Mutating a minibinder against a bacterial SCP orthologue domain

The target is a bacterial SCP orthologue domain-containing protein from Actinomycetes.

Target sequence: MPDAVDLWLDGGDAPDRATLKAAVKATLASLAERAPGRTVEVRVPPFGAVQCVAGPRHTRGNPPNVIETDARTWLALARGTLTWRDAVHTGAVSASGSRAPEVAALLPLR

Starting binder sequence: MMEELWLRFQEIAREATEGKNLKFKPESDDEDFAIVVYKKGKPPGFGAPDNLGLFIYPEDGRFRILIEYKGKKFFSSDFEEAAEKFRELIKEMQ

Backbone model:
Amino acid sequence: MPDAVDLWLDGGDAPDRATLKAAVKATLASLAERAPGRTVEVRVPPFGAVQCVAGPRHTRGNPPNVIETDARTWLALARGTLTWRDAVHTGAVSASGSRAPEVAALLPLR
Amino acid sequence: MMEELWLRFQEIAREATEGKNLKFKPESDDEDFAIVVYKKGKPPGFGAPDNLGLFIYPEDGRFRILIEYKGKKFFSSDFEEAAEKFRELIKEMQ
């Protein structure tokens, strides 16, 4: 059964704020579970952020590995209706740091 | 402090939508605060491209304001800057 997020991504009405927040938090948690670590930060304002991917955490003087995107774009990536390549190409995802693209191999999360 | 800013944004929304084909709906929980501005007769969903969303949320031990309308996002940590943008976008919704 498609949920409210799936219906929204397919052109339907936007879910309420609580539904959006829960979906973002759940998918970010799944990402961190699939690739635990503190090397890459994924931010989905205003609803949440997570650290993921094994390796050294960011230290002063090195560029941070940061991905930032809105909730619709993040959920589309997580659900597989949008590819990482297209999201970066269109500017829907802001990705910085040499290791940020490693998140692409972890998508979709379902 | 975020709640005080949220109340001030509600005043702005009230003033800017009064007498127009617009409504607003404030929302909050234990983490963040939000306002959606939408046309009368339309659902107040935060993800809808024709709705104007304003969010005040914590980030890195501080707060940040996000205003979103028609897929465009505006970020600020300055109330006056965000208030000006919010008023501007409500006028565009006419």

Nothing here comes from measurement; every structure and every outcome is a computed prediction.

The first design carries F55Y, and its predicted affinity is about level with that of the parent sequence, meaning the best binder so far. Binder F55, on strand 3, rests against target P46, and tyrosine does the same, while binder A34 gains contact with target R17. The added hydroxyl appears to offer little, and F55 stays.

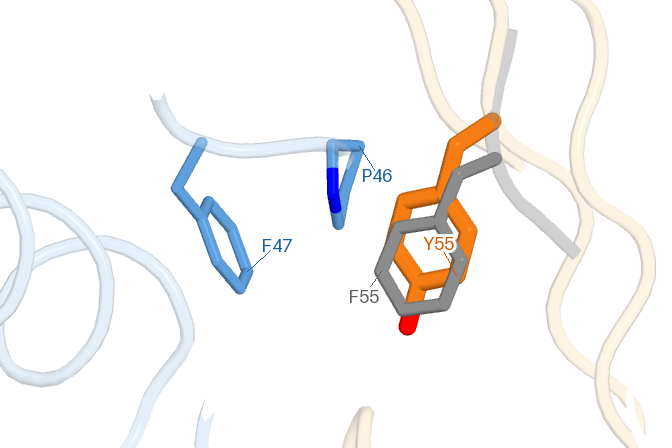
F55Y beside target P46 and F47, with the old side chain gray, the new one orange and target residues blue. In every panel, a dashed line is a polar contact in that particular model; the discussion ignores those that don't recur across predictions.

The set Y57L, E59H and L66F is predicted to underperform the parent sequence. Binder Y57 lies against target P45 and P46, which binder L66 only grazes, and binder E59 sits near the like-charged target E68. The mutant has no reliable modelled placement. Aromatic rings suit proline surfaces, so losing the tyrosine may matter, although these mutations cannot be judged separately.

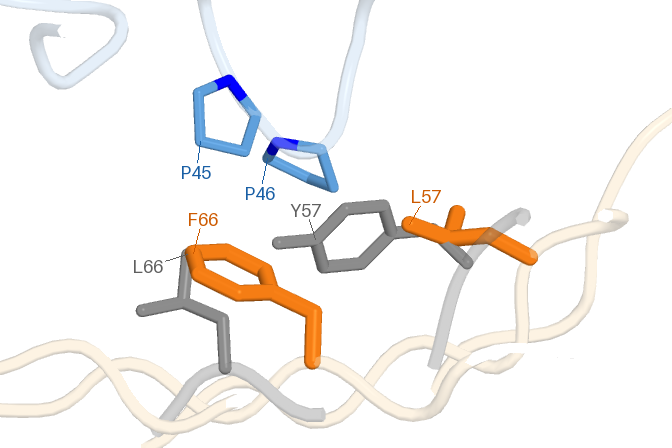
Y57L and L66F with target P45 and P46.

Once D29E and F46L are made, the binder is expected to grip the target far more loosely than the parent sequence does. In the binder's loops, D29 forms salt bridges with target R17 and K21, and F46 leans on target R17. No dependable complex emerges afterward. A longer acid might misplace its charge, or leucine might fit the arginine poorly.

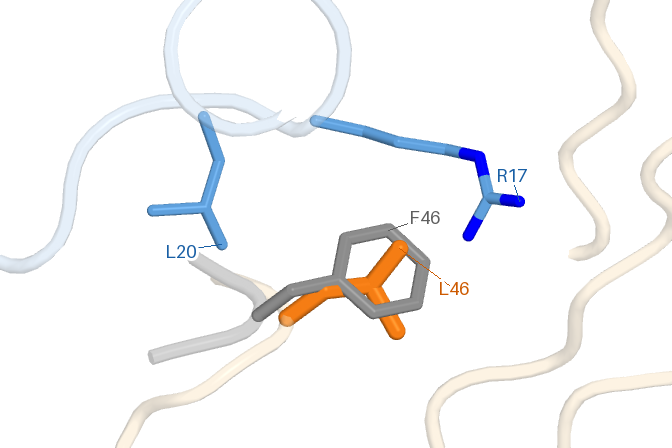
F46L with target R17 and L20.

The modelled interaction suffers badly with E27M and F33T. Binder E27, on strand 1, lies against target R17, whereas F33, on strand 2, has no lasting target contact. The new binding geometry is uncertain. Methionine removes a negative charge beside the arginine, and threonine could disturb the binder's own packing.

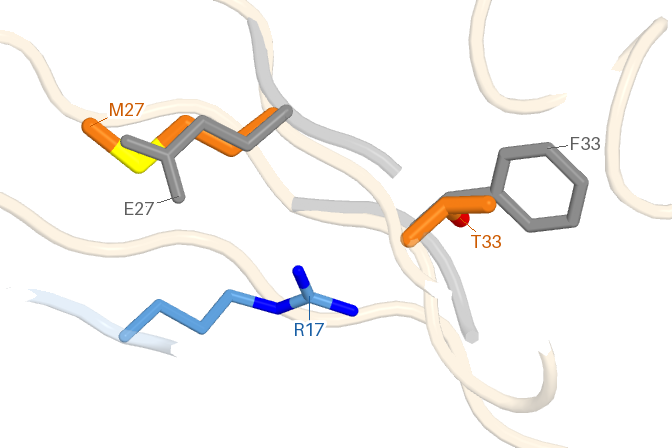
E27M and F33T overlaid on the parent's pose, with target R17.

As far as predicted binding goes, D32Y with A48F is highly detrimental. Binder loop residue D32 pairs its charge with target R17 and K21 and shares a backbone hydrogen bond with that arginine; binder A48 just brushes target A14. The mutant cannot be placed with confidence. Lost charge and added bulk are both plausible causes.

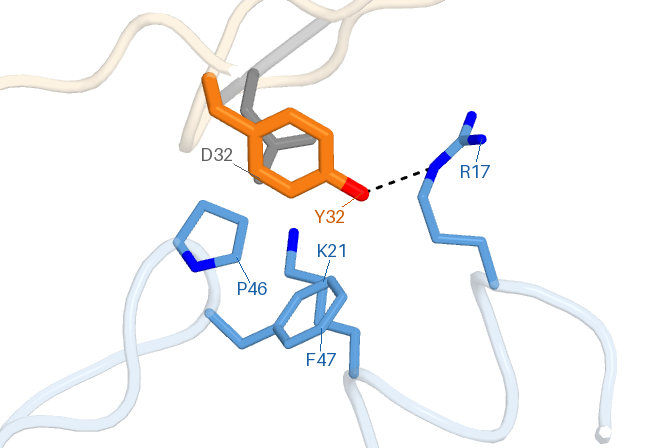
D32Y among target R17, K21, P46 and F47.

The design with F46P and G47A shows a gain in predicted affinity. In this binder loop, proline keeps the contact that phenylalanine makes with target R17. Glycine only skims target W8, A14 and L20, but alanine settles against W8. Binder D60 also gains a salt bridge to target R43. Both mutations restrict backbone motion, which may help shape the loop for binding, and both enter the parent sequence.

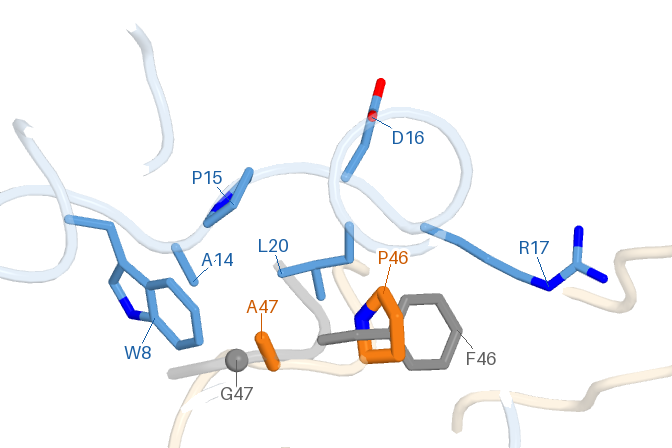
F46P and G47A with target W8, A14, R17 and L20.

G45A, on its own, outperforms the parent sequence in the prediction. Binder G45 has no consistent target contact, whereas alanine reaches target A14. Because this mutation stands alone, it earns the credit: the methyl group probably supplies a small nonpolar contact and may further steady the loop. It is carried forward.

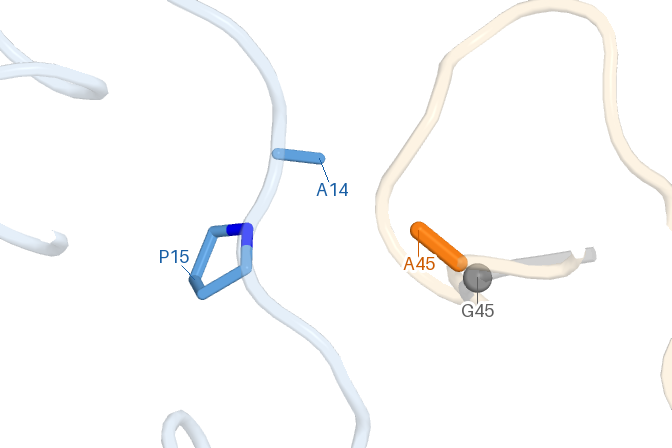
G45A beside target A14 and P15.

With A34R and A45L in place, the binder is predicted to hold the target much more loosely. Binder A34, on strand 2, lies at the edge of target R17, and binder A45 meets target A14. No trustworthy arrangement is found for the mutant. The new arginine may repel target R17, and leucine may be too large for its site.

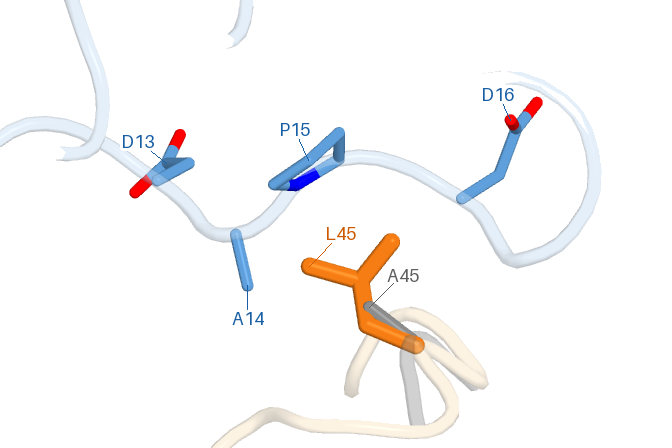
A45L overlaid on the parent's pose, with target D13, A14, P15 and D16.

The computed interaction between the target and the D29Y, A34Y design suffers greatly. Binder D29 supplies a negative charge to target R17 and K21, and binder A34 scarcely reaches that arginine. The tyrosines' contacts cannot be assigned, but these neutral rings cannot form salt bridges and may crowd the basic patch.

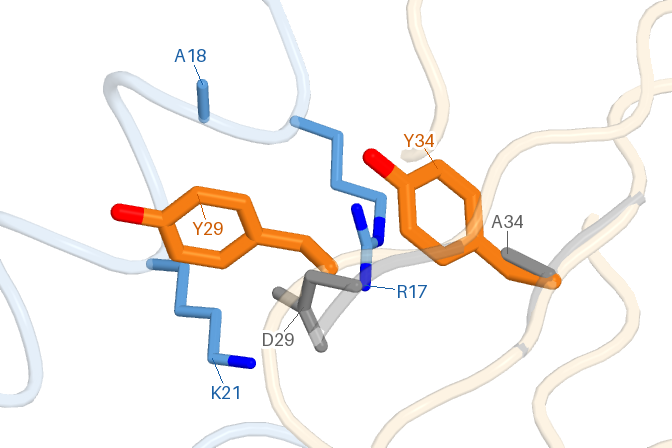
D29Y and A34Y overlaid on the parent's pose, with target R17, A18 and K21.

For predicted binding, the combination of A45I, Y57I and F75M is detrimental. Binder I45 keeps target A14 and adds D16, and M75, on strand 5, still meets target P45. Binder I57, however, retains target P46 while losing P45. Elsewhere, binder E27 leaves target R17, and some like-charge pairings disappear. Poorer aromatic coverage of the prolines could outweigh the gains.

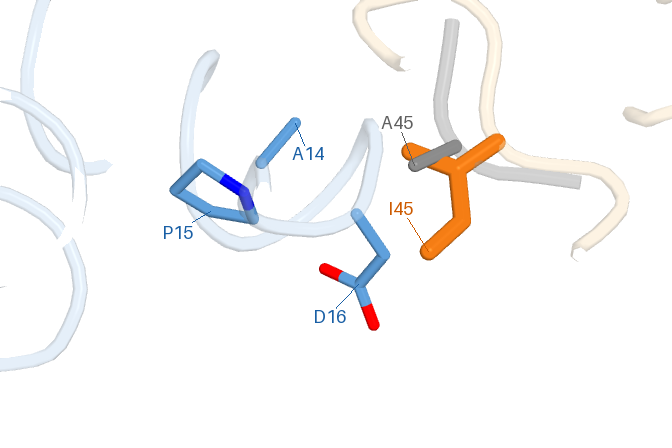
A45I beside target A14, P15 and D16.

The L66V design brings a loss of predicted affinity. Binder L66, on strand 4, touches target P46, and so does valine, but binder K73 loses its salt bridge to target D70. Binder D60 also moves away from the like-charged target E41. The shorter side chain may fill the space less well and subtly shift its neighbors.

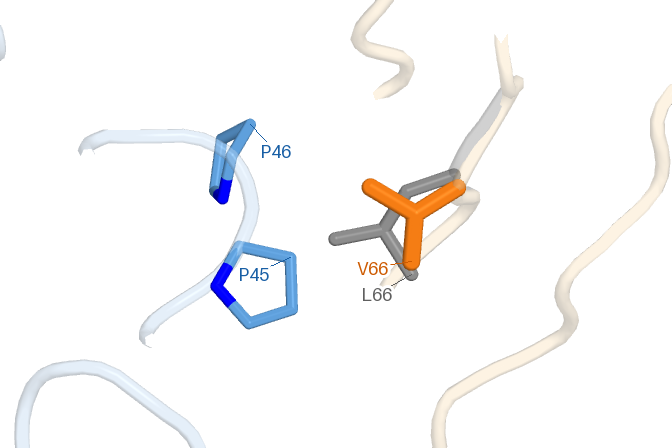
L66V with target P45 and P46.

Taken together, E31K, D32E and A45T are computed to underperform the parent sequence. Binder loop residue E31 forms salt bridges with target K21 and K25, whereas lysine hardly reaches K21. Binder E32 preserves the bridges to target R17 and K21. Binder T45 trades contact with target A14 for a hydrogen bond to the backbone of target P15, which binder A47 now touches too. Reversing a charge beside lysines is the likeliest cost, though it is not isolated.

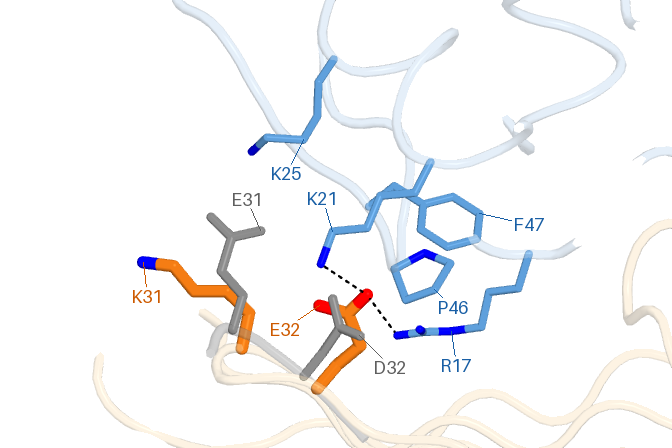
E31K and D32E with target R17, K21 and K25.

After E27W and D29Q, the binder's expected grip is far weaker than that of the parent sequence. Binder E27 lies along target R17, and binder D29 pairs with target R17 and K21. The mutant finds no convincing position. Neither replacement is charged, so weaker attraction to this target helix is a reasonable explanation.

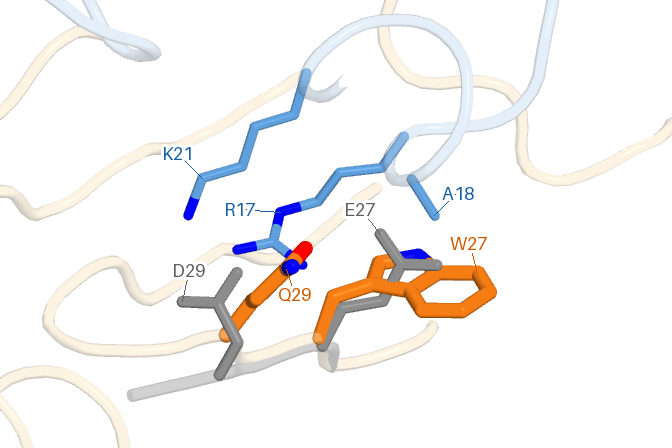
E27W and D29Q overlaid on the parent's pose, with target R17, A18 and K21.

The predicted interaction suffers severely under E27L and Y57E. The original binder residues meet different patches, E27 at target R17 and Y57 at target P45 and P46, and the new contacts are unresolved. This design removes an acid beside a positive charge and puts one against nonpolar rings; either mismatch could be responsible.

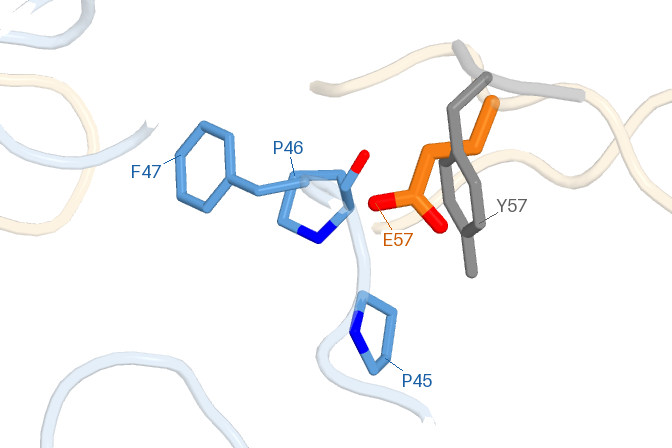
Y57E overlaid on the parent's pose, with target P45, P46 and F47.

In terms of modelled binding, E3R, D32E and K73M are jointly beneficial. Binder position 3, in helix 1, has no stable target contact before or after. Binder E32 keeps the salt bridges to target R17 and K21 and also lies against K21. On strand 5, M73 gives up lysine's salt bridge to target D70 but nestles against target T69 and D70. Binder L66 gains target P45, while binder D60 loses its bridge to target R43 and its proximity to target E41. Better packing may outweigh the lost charge pairs. All three mutations join the parent sequence.

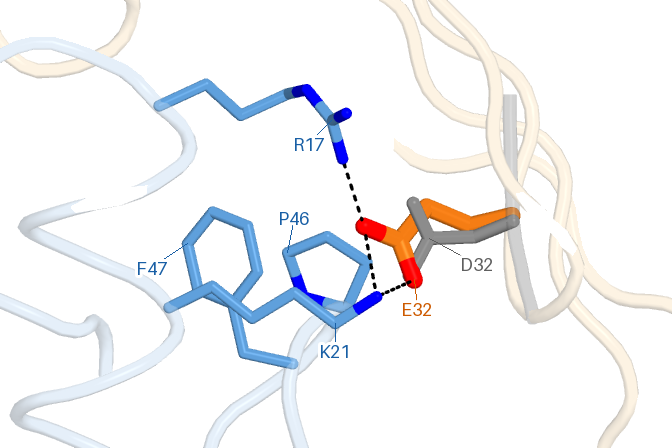
D32E among target R17, K21, P46 and F47.

The design with S28H and K70R leaves predicted affinity roughly unchanged. At binder position 28, on strand 1, serine and histidine alike only graze target R17, and neither residue at loop position 70 engages the target steadily. Both sites seem peripheral, and neither mutation is kept.

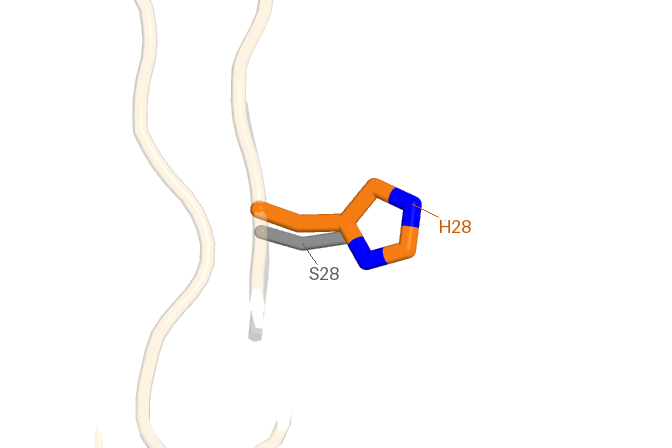
S28H, with no target residue close enough to draw.

The set F55Y, E59L and E68M falls short of the parent sequence in the prediction. Binder Y55 still meets target P46. On strand 4, binder M68 replaces a like-charge approach to target D70 with packing. On strand 3, binder E59 forms a salt bridge with target R43 despite the nearby target E68, and leucine has no steady contact. Since F55Y alone is neutral in the starting binder, suspicion falls on the other mutations, particularly the lost bridge.

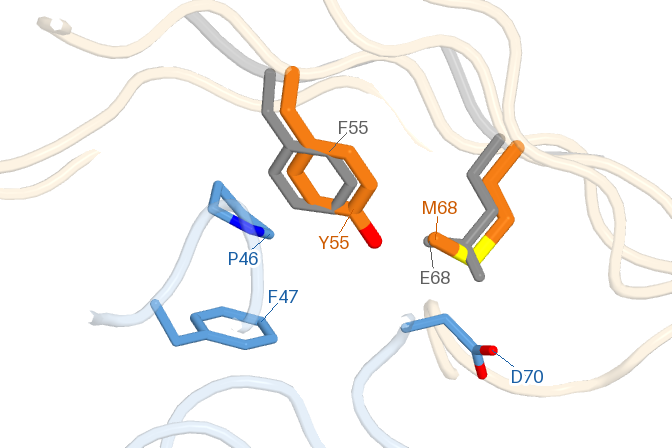
F55Y and E68M with target P46, F47 and D70.

Once K70R alone is made, the binder is expected to grip about as tightly as the parent sequence does. The swap preserves the charge of a binder loop residue that has no persistent target contact in either form, which probably explains the indifference. K70 stays.

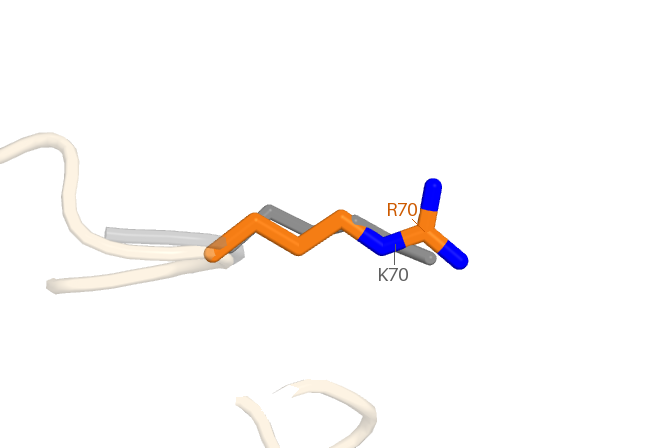
K70R, with no target residue near enough to show.

The modelled interaction suffers heavily with E31Q, F55V and E68H. In the parent sequence, E31 pairs with target K21 and K25, F55 covers target P46, and binder E68 sits near target D70. No reliable complex is obtained for the mutant. Neutralizing E31 and shrinking F55 could weaken separate patches at once, while the histidine's role is unclear.

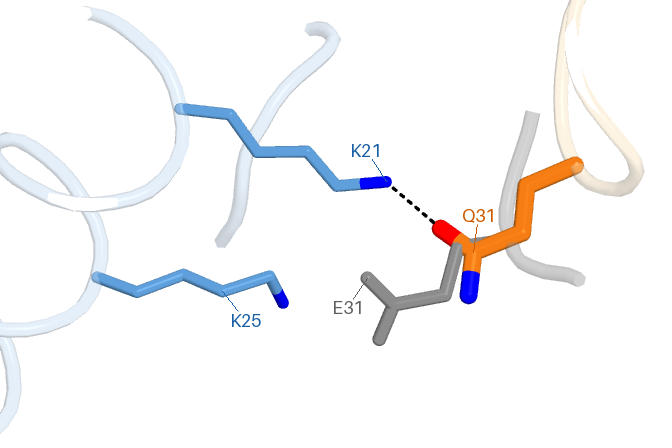
E31Q with target K21 and K25.

The best design overall carries E3R, D32E, G45A, F46P, G47A and K73M. It is predicted to bind far better than the starting binder, and its interface is modelled with confidence.

Final sequence: MMRELWLRFQEIAREATEGKNLKFKPESDDEEFAIVVYKKGKPPAPAAPDNLGLFIYPEDGRFRILIEYKGKMFFSSDFEEAAEKFRELIKEMQ

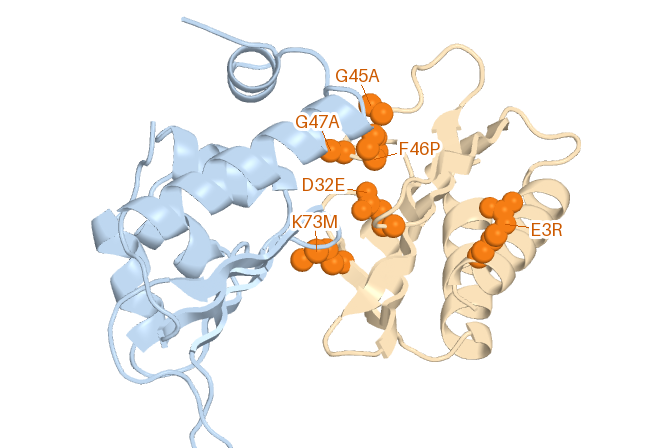
The whole final complex, with the target pale blue, the binder pale orange and side chains that differ from the start as orange spheres.

The predictions favor a binder that meets target R17, K21 and K25 with acids, here E27, D29, E31 and E32. Every design that removes one of these charges fares worse, though always alongside other mutations. They also favor a compact binder loop, with A45 against target A14, proline at 46 against target R17 and A47 against target W8.

Over target P45 and P46, the favored binder surface has aromatic rings at 55, 57 and 75 and leucine at 66. Around it, binder E59 pairs with target R43, binder R64 pairs with target E68, and binder M73 covers target T69 and D70. The predictions argue against neutralizing or reversing the binder's acidic cluster, placing bulky side chains at 34 or 45, and trimming the residues that cover the target's prolines.